# Mutating a minibinder against a Lactobacillales SGNH esterase

The binder covers a mixed surface on an SGNH hydrolase-type esterase domain-containing protein from Lactobacillales: a partly hydrophobic helix near the N-terminus, a strand and adjoining loops, and a pair of arginines. All structures and binding changes here are computed predictions, not measurements.

Target sequence: MSDQELFMQNMLTELTTSQRFTEGNAPAFSPDRVNYDPASPLNGRRVAFLGSSITYGLFAKGVSFVDYLQAKDGLVATKAAVSGTTLAGTDVNGYLKRMKRRFNGQKAYDLFVCQLSTNDTRHGATLGERTGNEQREGFDLSTTLGAIEEICAYVKQTLDCPVLFYTCVNQKDDGTYAQLVDELKLLQAKWDFAILDLFNDAGLNAATAARPNAMYDEVHPTQAGYLKLWLPVFEQKLGALLG

Starting 94-residue minibinder: MRLSKKELVELFARIRRQNPEAAVSDLQQLLDVVENTDIVEEFTPAERQRLVQKFQFYENVVSQQMRSRGLEDNPLYNQALDLLDRLIDRFSGR

A model of the two together, with the target as the first chain:
């Protein structure tokens, strides 16, 4: 057995013995069981998604809220999500390089949605500093705030569409993600993006704690969590932005 | 060289059993076939979606492996991820 095969086998074994994974991803929650709504105001809207494991659906068999928006609401999504990646940095498959490769301006989008990744704070990326209101280039890409401003500048210049950042449920945050969320909100006046702030959504967080197997761990939803909790919240927000 | 739909699926199944460094040349070959033939058009939309899901799964597993092993700067691992991202784009109708 190759090293690659052993790594994948060990990962699969851990997941399939987890009650949260197996029950949270039970067949009843599959996007195949979701009824398409042809009257949805989101039908046919083209939306770009940049993110990491939560946007991808890592502990939901590769199914996230994005896939339910497609199945139920007829959204035409481009999902550019790679687990383990951060906004900060210039890694080949990190947020910044992936954004420029996947969203190069050859296609038009009605909205660009960016996950405020929990990986940046969980993996100790340098927060950085916001720049002045007049600075529109030259950001410190090694930092999370520099990367956020680079994304805003790039999307405005290359895609010329509205931007939505979303924050994540983070049940065991040590305060560093909360700080990042606060800093994102302070950038809103400069860059004029929308925010869907799930991290501070008291109703969503209470519903998450109350629903069995909605989360695989403190940051990663299951299909149950995405379908039953995240999808309605995204439908409402995207409907308000695109409706 | 041309591949059938079955051969393409089987080639990718073999690729993902290799260490990513060893898989780079086979991933490049797969991308070359996809770019120089009409093979993508032979897949239905549902088939393309399922194949994209398989590419995305492998991409996400490799990314997790890189982080757990401290290989974030490894050029061949990064090249494998880039080739996978380009394959995802081609099967996503891009």
């Amino acid at each position: 057995m190759s090293d690659q095969e052993l790594f994948m086998q060990n990962m699969l074994t851990e997941l399939t013995t987890s009650q949260r994974f197996t029950e949270g991803n039970a067949p009843a929650f599959s996007p195949d069981r979701v009824n398409y709504d042809p009257a949805s105001p989101l039908n046919g809207r083209r939306v770009a998604f940049l993110g990491s494991s939560i946007t991808y659906g890592l502990f939901a068999k590769g199914v996230s809220f994005v896939d339910y928006l497609q199945a139920k609401d007829g959204l035409v999504a481009t999902k550019a999500a790679v687990s383990g990646t951060t906004l900060a940095g210039t890694d080949v498959n990190g947020y910044l390089k992936r954004m420029k490769r996947r969203f190069n301006g050859q296609k038009a989008y009605d909205l660009f949605v960016c996950q405020l990744s929990t990986n940046d704070t969980r993996h100790g990326a340098t927060l950085g500093e916001r720049t002045g209101n007049e600075q529109r280039e030259g950001f410190d890409l090694s930092t999370t705030l520099g990367a956020i401003e680079e994304i805003c500048a790039y999307v405005k210049q290359t895609l010329d569409c509205p931007v939505l950042f979303y924050t994540c449920v983070n049940q065991k945050d040590d305060g560093t993600y909360a700080q990042l969320v606060d800093e994102l909100k302070l950038l809103q006046a400069k860059w004029d993006f929308a925010i869907l702030d799930l991290f501070n959504d008291a109703g969503l967080n209470a519903a998450t704690a109350a629903r069995p197997n909605a989360m695989y761990d403190e940051v990663h939803p299951t299909q149950a969590g995405y379908l039953k909790l995240w999808l309605p919240v995204f439908e409402q927000k995207l409907g308000a932005l695109l409706g | 060289m041309r591949l059938s739909k079955k051969e393409l699926v089987e080639l990718f199944a073999r690729i993902r059993r290799q260490n990513p460094e060893a898989a780079v040349s086979d991933l490049q070959q797969l991308l070359d076939v996809v770019e120089n033939t009409d093979i993508v058009e032979e897949f239905t939309p549902a088939e393309r979606q399922r194949l994209v899901q398989k590419f995305q799964f492998y991409e996400n597993v490799v990314s997790q492996q890189m982080r757990s092993r401290g290989l974030e700067d490894n050029p061949l691992y990064n090249q494998a991820l880039d080739l996978l991202d380009r394959l995802i784009d081609r099967f996503s109708g891009r």

Every mutation is in the binder. Each mutant is made from, and compared with, the working design, the best one so far.

## 1. Gln56Tyr

Q: Suppose Gln56Tyr is present. Does the design become a poorer binder?

A: Yes, much poorer, by prediction. Gln56, in binder helix 4, rests against the target's Tyr56. The mutant has no reliable modelled placement, so a poor fit for the ring is only an inference.

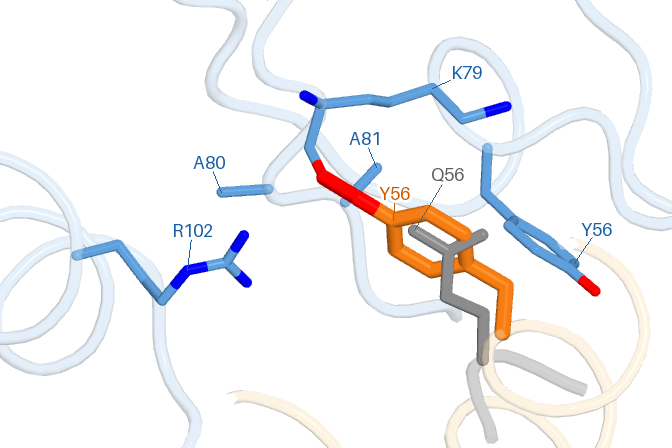
Gln56Tyr near target Tyr56, Lys79 and Ala81, with the old side chain gray, the new one orange and target residues blue. In every panel, a dashed line is a polar contact in that particular model; the text goes by what most predictions agree on, which may be fewer bonds.

## 2. Gln56Trp

Q: Would Gln56Trp likely compromise the binder's hold?

A: Yes, the predicted hold weakens severely. Again no dependable binding arrangement emerges. Although aromatic rings can stack, the site beside target Tyr56 seems to prefer the slimmer, flexible glutamine.

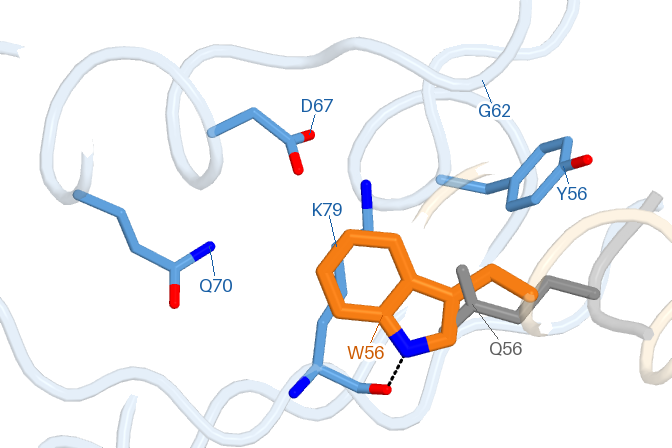
Gln56Trp near target Tyr56, Gln70 and Lys79.

## 3. Arg94Gln

Q: Claim: the Arg94Gln mutant and the working design bind about equally. True or false?

A: True, as modelled. The binder's terminal arginine only grazes target Lys107, and glutamine finds no lasting partner, so little seems at stake. Arg94 stays.

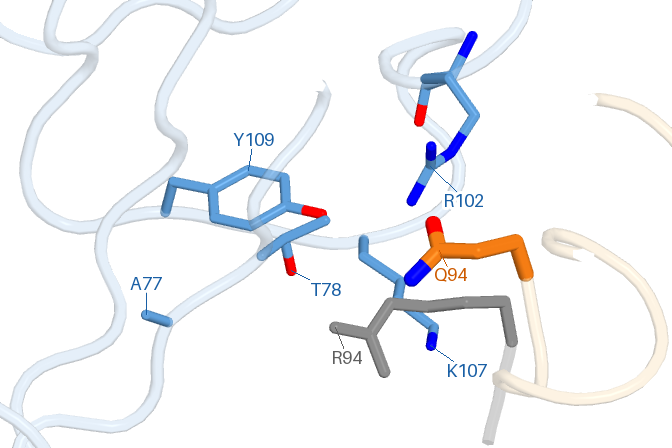
Arg94Gln near target Thr78, Arg102 and Lys107.

## 4. Ser92Gln

Q: What's the likely effect of Ser92Gln?

A: A large predicted gain in binding. Ser92, in binder helix 5, has no stable target contact. Glutamine lies against target Thr78 and hydrogen-bonds to target Arg102, so its extra reach probably helps. Elsewhere, binder Asn19 gains a hydrogen bond to the backbone of target Gln4. This mutant becomes the working design.

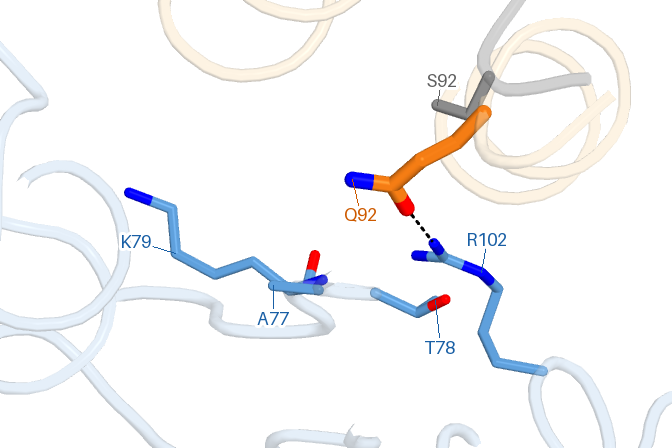
Ser92Gln near target Thr78 and Arg102.

## 5. Asn19Pro + Phe55Met

Q: Should Asn19Pro + Phe55Met be considered a downgrade?

A: Yes, a predicted downgrade. Proline cannot donate the hydrogen bond that Asn19, in a binder loop, makes to the backbone of target Gln4. Neither side chain at binder position 55 steadily touches the target. The lost bond is a plausible cause, though the mutations are not separated.

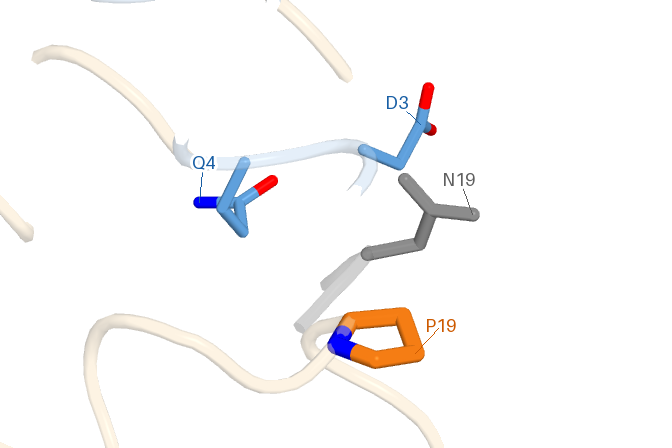
Asn19Pro near target Asp3 and Gln4.

## 6. Ser63Met

Q: Suppose the binder carries Ser63Met. Does it bind more poorly?

A: Yes, predicted binding falls sharply. Ser63 in helix 4 hydrogen-bonds to the backbone of target Ser83. Methionine is longer and lacks the hydroxyl, and the mutant cannot be placed with confidence. A small hydrogen-bonding side chain probably suits this spot.

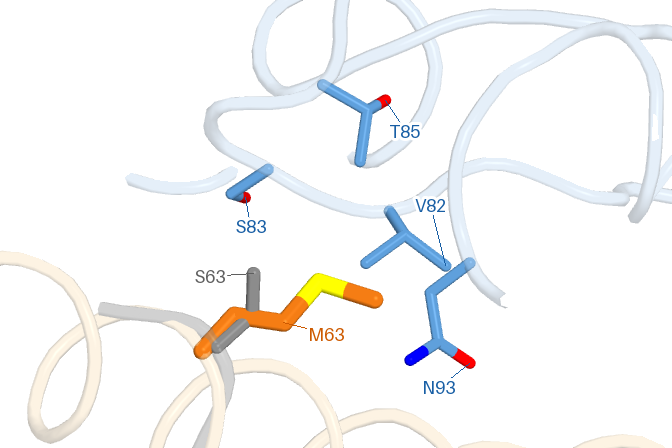
Ser63Met near target Val82, Ser83 and Thr85, with the mutant laid onto the earlier design's pose.

## 7. Gln49Arg + Phe57Glu

Q: Would Gln49Arg + Phe57Glu likely weaken the hold?

A: Yes, greatly, according to the prediction, which gives no trustworthy pose. In binder helix 4, Gln49 merely brushes target Gln70, while Phe57 sits against target Met8. Putting a charge on that hydrophobic surface is the likelier problem, but neither mutation is tested alone.

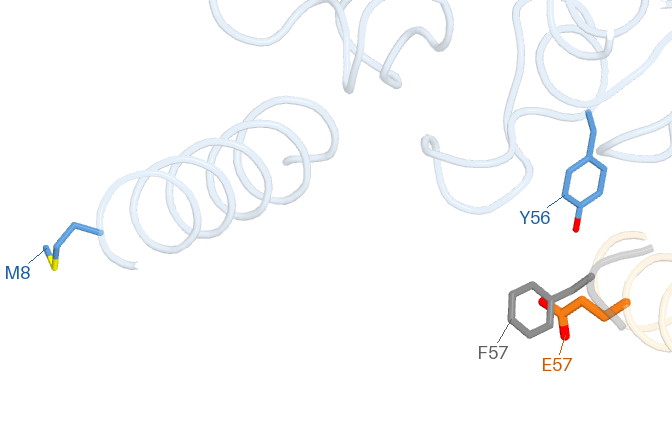
Phe57Glu near target Met8 and Tyr56.

## 8. Asn60Thr + Leu81Thr

Q: Claim: Asn60Thr + Leu81Thr leaves binding about equal. True or false?

A: False; the mutant is predicted to bind far worse. Binder Asn60 touches target Tyr56 and hydrogen-bonds to target Ser83 and the backbones of Ala81 and Ser83. Threonine keeps a Ser83 bond but loses the backbone bonds, and the binder shifts. Binder Thr81 still meets target Asn93, as leucine does. The missing amide may matter most, although both mutations could contribute.

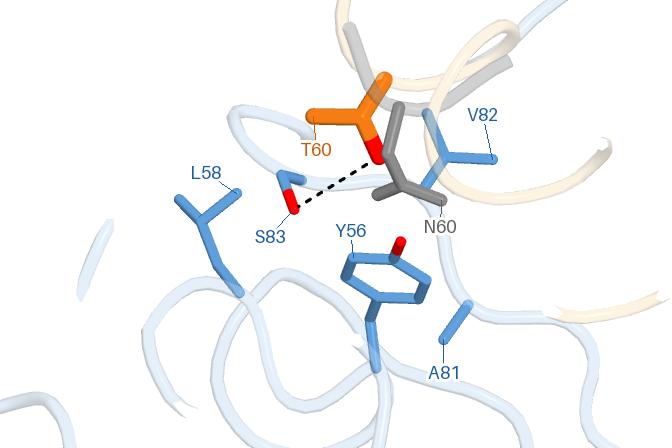
Asn60Thr near target Tyr56, Ala81 and Ser83.

## 9. Tyr58Trp

Q: What is Tyr58Trp likely to do?

A: It brings a large predicted loss. Tyr58 in helix 4 lies against target Gln4, which tryptophan scarcely reaches. Binder Arg17, Asn19 and Ser63 also lose hydrogen bonds, suggesting that the bigger ring unsettles the wider interface.

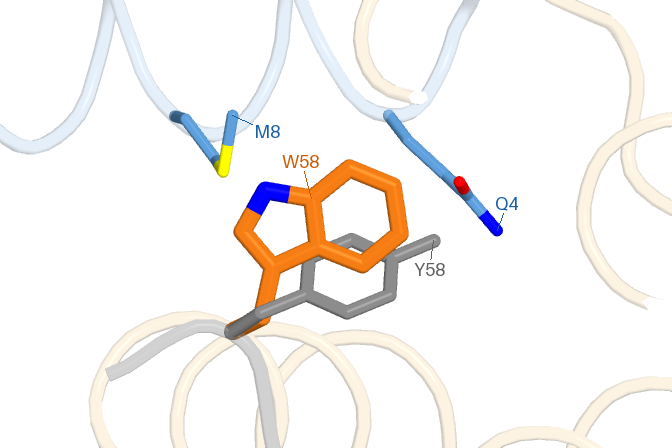
Tyr58Trp near target Gln4 and Met8.

## 10. Asn19His + Gly93Gln

Q: We would like to know: is Asn19His + Gly93Gln a downgrade?

A: Yes, it is computed to be one. Histidine loses the bond to the backbone of target Gln4 and only skims target Asp3. Binder position 93 grazes target Lys107 either way, but neighbouring Gln92 leaves target Thr78. Either mutation could be responsible.

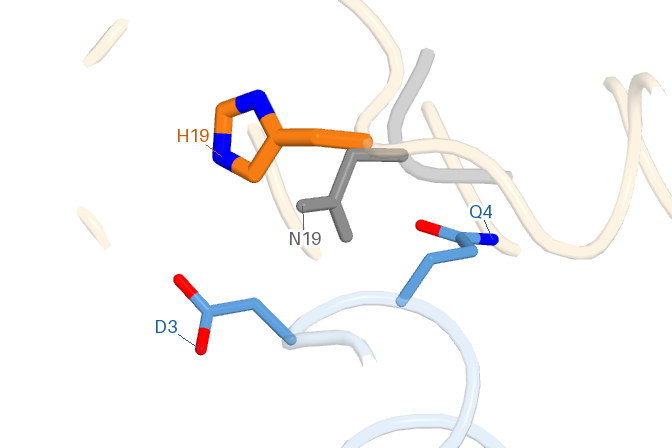
Asn19His near target Asp3 and Gln4.

## 11. Gln65Thr

Q: Suppose Gln65Thr is introduced. Is the result a poorer binder?

A: Yes, poorer in the prediction. Gln65 in helix 4 hydrogen-bonds to target Gln4 and leans on target Phe7. Threonine keeps the bond but not the ring contact, probably because it is too short. Contacts gained elsewhere do not appear to compensate.

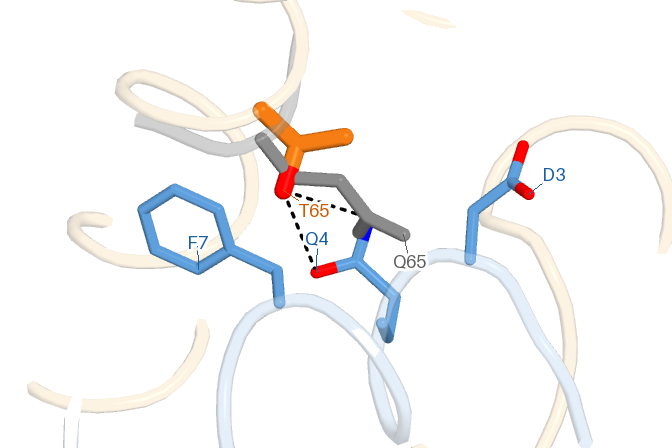
Gln65Thr near target Asp3, Gln4 and Phe7.

## 12. Gln65Arg + Arg69Lys

Q: Is Gln65Arg + Arg69Lys likely to compromise the hold?

A: Unlikely; the predicted hold stays about the same. Binder Arg65 preserves the contacts with target Gln4 and Phe7 and adds a salt bridge to target Asp3. Binder Lys69 gives up arginine's faint contact with Asp3 and Phe7. A long side chain at position 65 seems sufficient, and the pair is not kept.

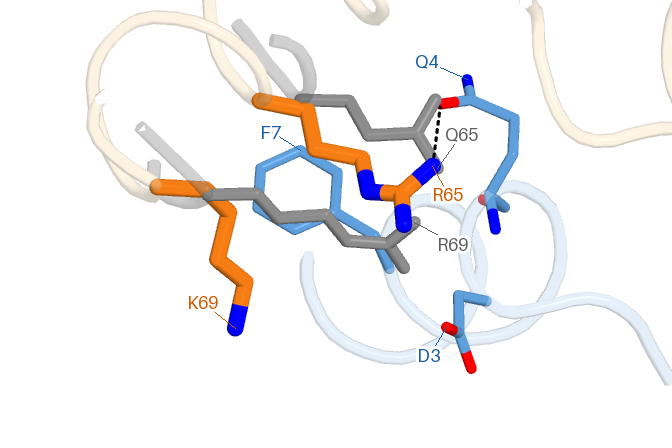
Gln65Arg + Arg69Lys near target Asp3, Gln4 and Phe7.

## 13. Asn60Gln + Ser63Asp

Q: Claim: the Asn60Gln + Ser63Asp mutant binds about as well as the working design. True or false?

A: False; modelled binding is much worse. Binder Gln60 still bonds to target Ser83, and binder Asp63 touches target Val82, but both positions lose their hydrogen bonds to the target backbone, and the pose moves. This loop appears to need precise side-chain geometry, though the blame cannot be divided.

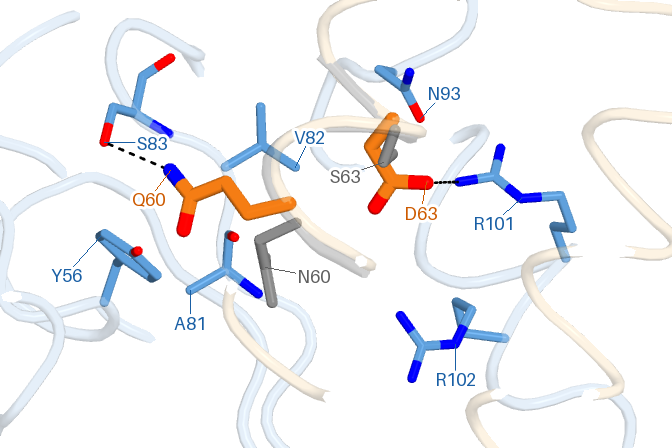
Asn60Gln + Ser63Asp near target Ala81, Val82 and Ser83, with the old binder laid onto the new pose.

## 14. Val62Ser + Gln64Leu

Q: What's the likely effect of Val62Ser + Gln64Leu?

A: A predicted gain in binding. In binder helix 4, Val62 hardly touches target Gln4, whereas serine hydrogen-bonds to it. Leu64 keeps glutamine's contact with target Leu58 and also meets target Phe7 and Ser83, plausibly suiting this largely hydrophobic patch. The credit belongs to the pair, which joins Gln92 in the working design.

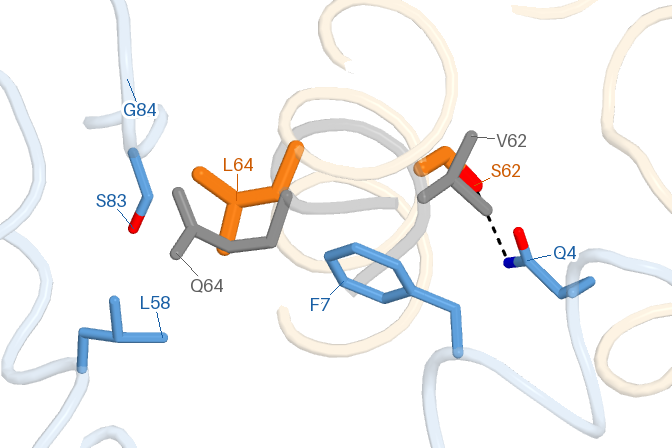
Val62Ser + Gln64Leu near target Gln4, Phe7, Leu58 and Ser83.

## 15. Gln56Pro + Glu72Ala

Q: Should Gln56Pro + Glu72Ala count as a downgrade?

A: Yes, a steep predicted downgrade. Alanine removes a binder loop charge close to the similarly charged target Asp91, which might help. Proline, however, loses glutamine's light contact with target Tyr56 and Lys79 and may distort helix 4. The binder shifts, and its Leu64 and Gln65 lose contacts. Any benefit from alanine remains unknown.

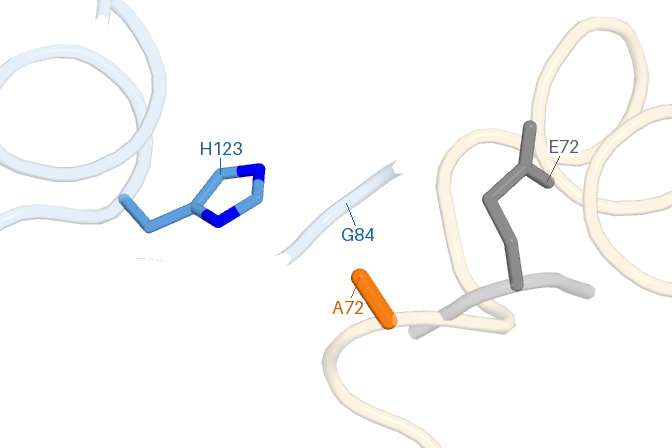
Glu72Ala near target Gly84 and His123, with the old binder laid onto the new pose.

## 16. Asn78Gln + Leu81Asp

Q: Suppose Asn78Gln + Leu81Asp is present. Does binding suffer?

A: Yes, it is expected to weaken. In binder helix 5, position 78 touches target Val92 either way. Leu81 covers target Val92 and Asn93, while aspartate bonds to Asn93 but leaves Val92. Binder Arg17 also loses its grip on target Ser2 and Glu5. Lost hydrophobic contact may contribute, but this pair cannot establish that.

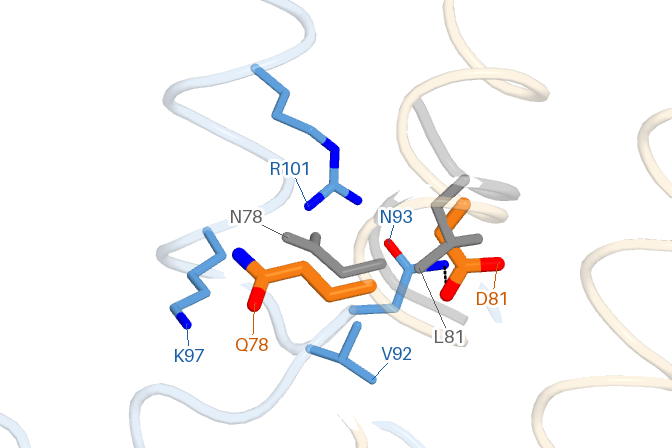
Asn78Gln + Leu81Asp near target Val92 and Asn93.

## 17. Asp85Glu

Q: Would Asp85Glu likely loosen the hold?

A: Unlikely; the computed hold is about unchanged. Asp85 in helix 5 forms salt bridges with target Arg101 and Arg102. Glutamate keeps the Arg101 bridge and still rests on Arg102, so either acid seems to serve. Asp85 stays.

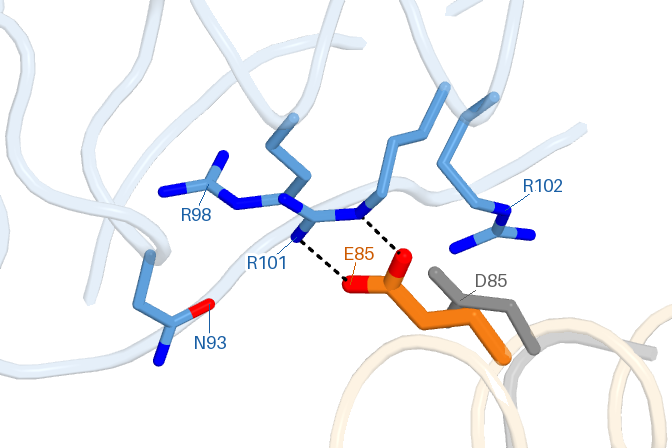
Asp85Glu near target Arg101 and Arg102.

## What this target wants from a binder

The best design carries Val62Ser + Gln64Leu + Ser92Gln and is predicted to bind far better than the starting one, with a confidently modelled interface.

Final sequence: MRLSKKELVELFARIRRQNPEAAVSDLQQLLDVVENTDIVEEFTPAERQRLVQKFQFYENVSSLQMRSRGLEDNPLYNQALDLLDRLIDRFQGR

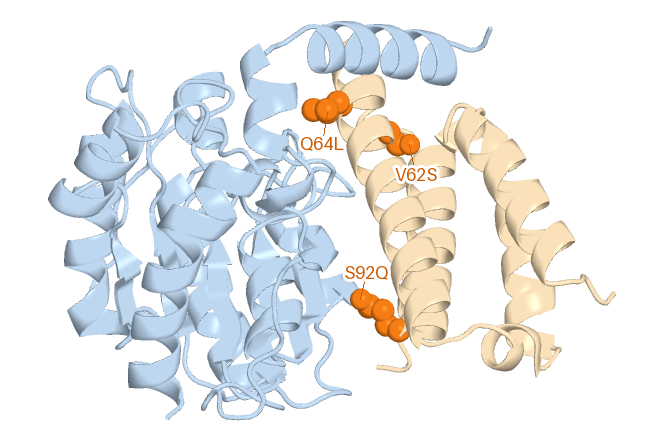
The final complex, with the target pale blue, the binder pale orange and side chains that differ from the start as orange spheres.

The predictions favor an interface centred on binder helix 4. Its short polar Asn60 and Ser63 bond to the target backbone at Ala81 and Ser83, while its hydrophobic Phe57, Val61 and Leu64 cover target Phe7, Met8, Met11 and Leu58. Around target Gln4, they favor binder Asn19, Tyr58, Ser62 (tested only with Leu64) and a long side chain at 65 that also reaches target Phe7.

In binder helix 5, they favor leucine at 81 against target Val92, either acid at 85 facing the target's arginines, and glutamine over serine at 92, although Gln92's contacts do not persist in the final model.

They disfavor aromatic rings at binder position 56, tryptophan at 58, methionine at 63 and threonine at 65. Paired mutations also argue, less directly, against proline at 56, a charge at 57, and replacing Asn19, Asn60 or Leu81.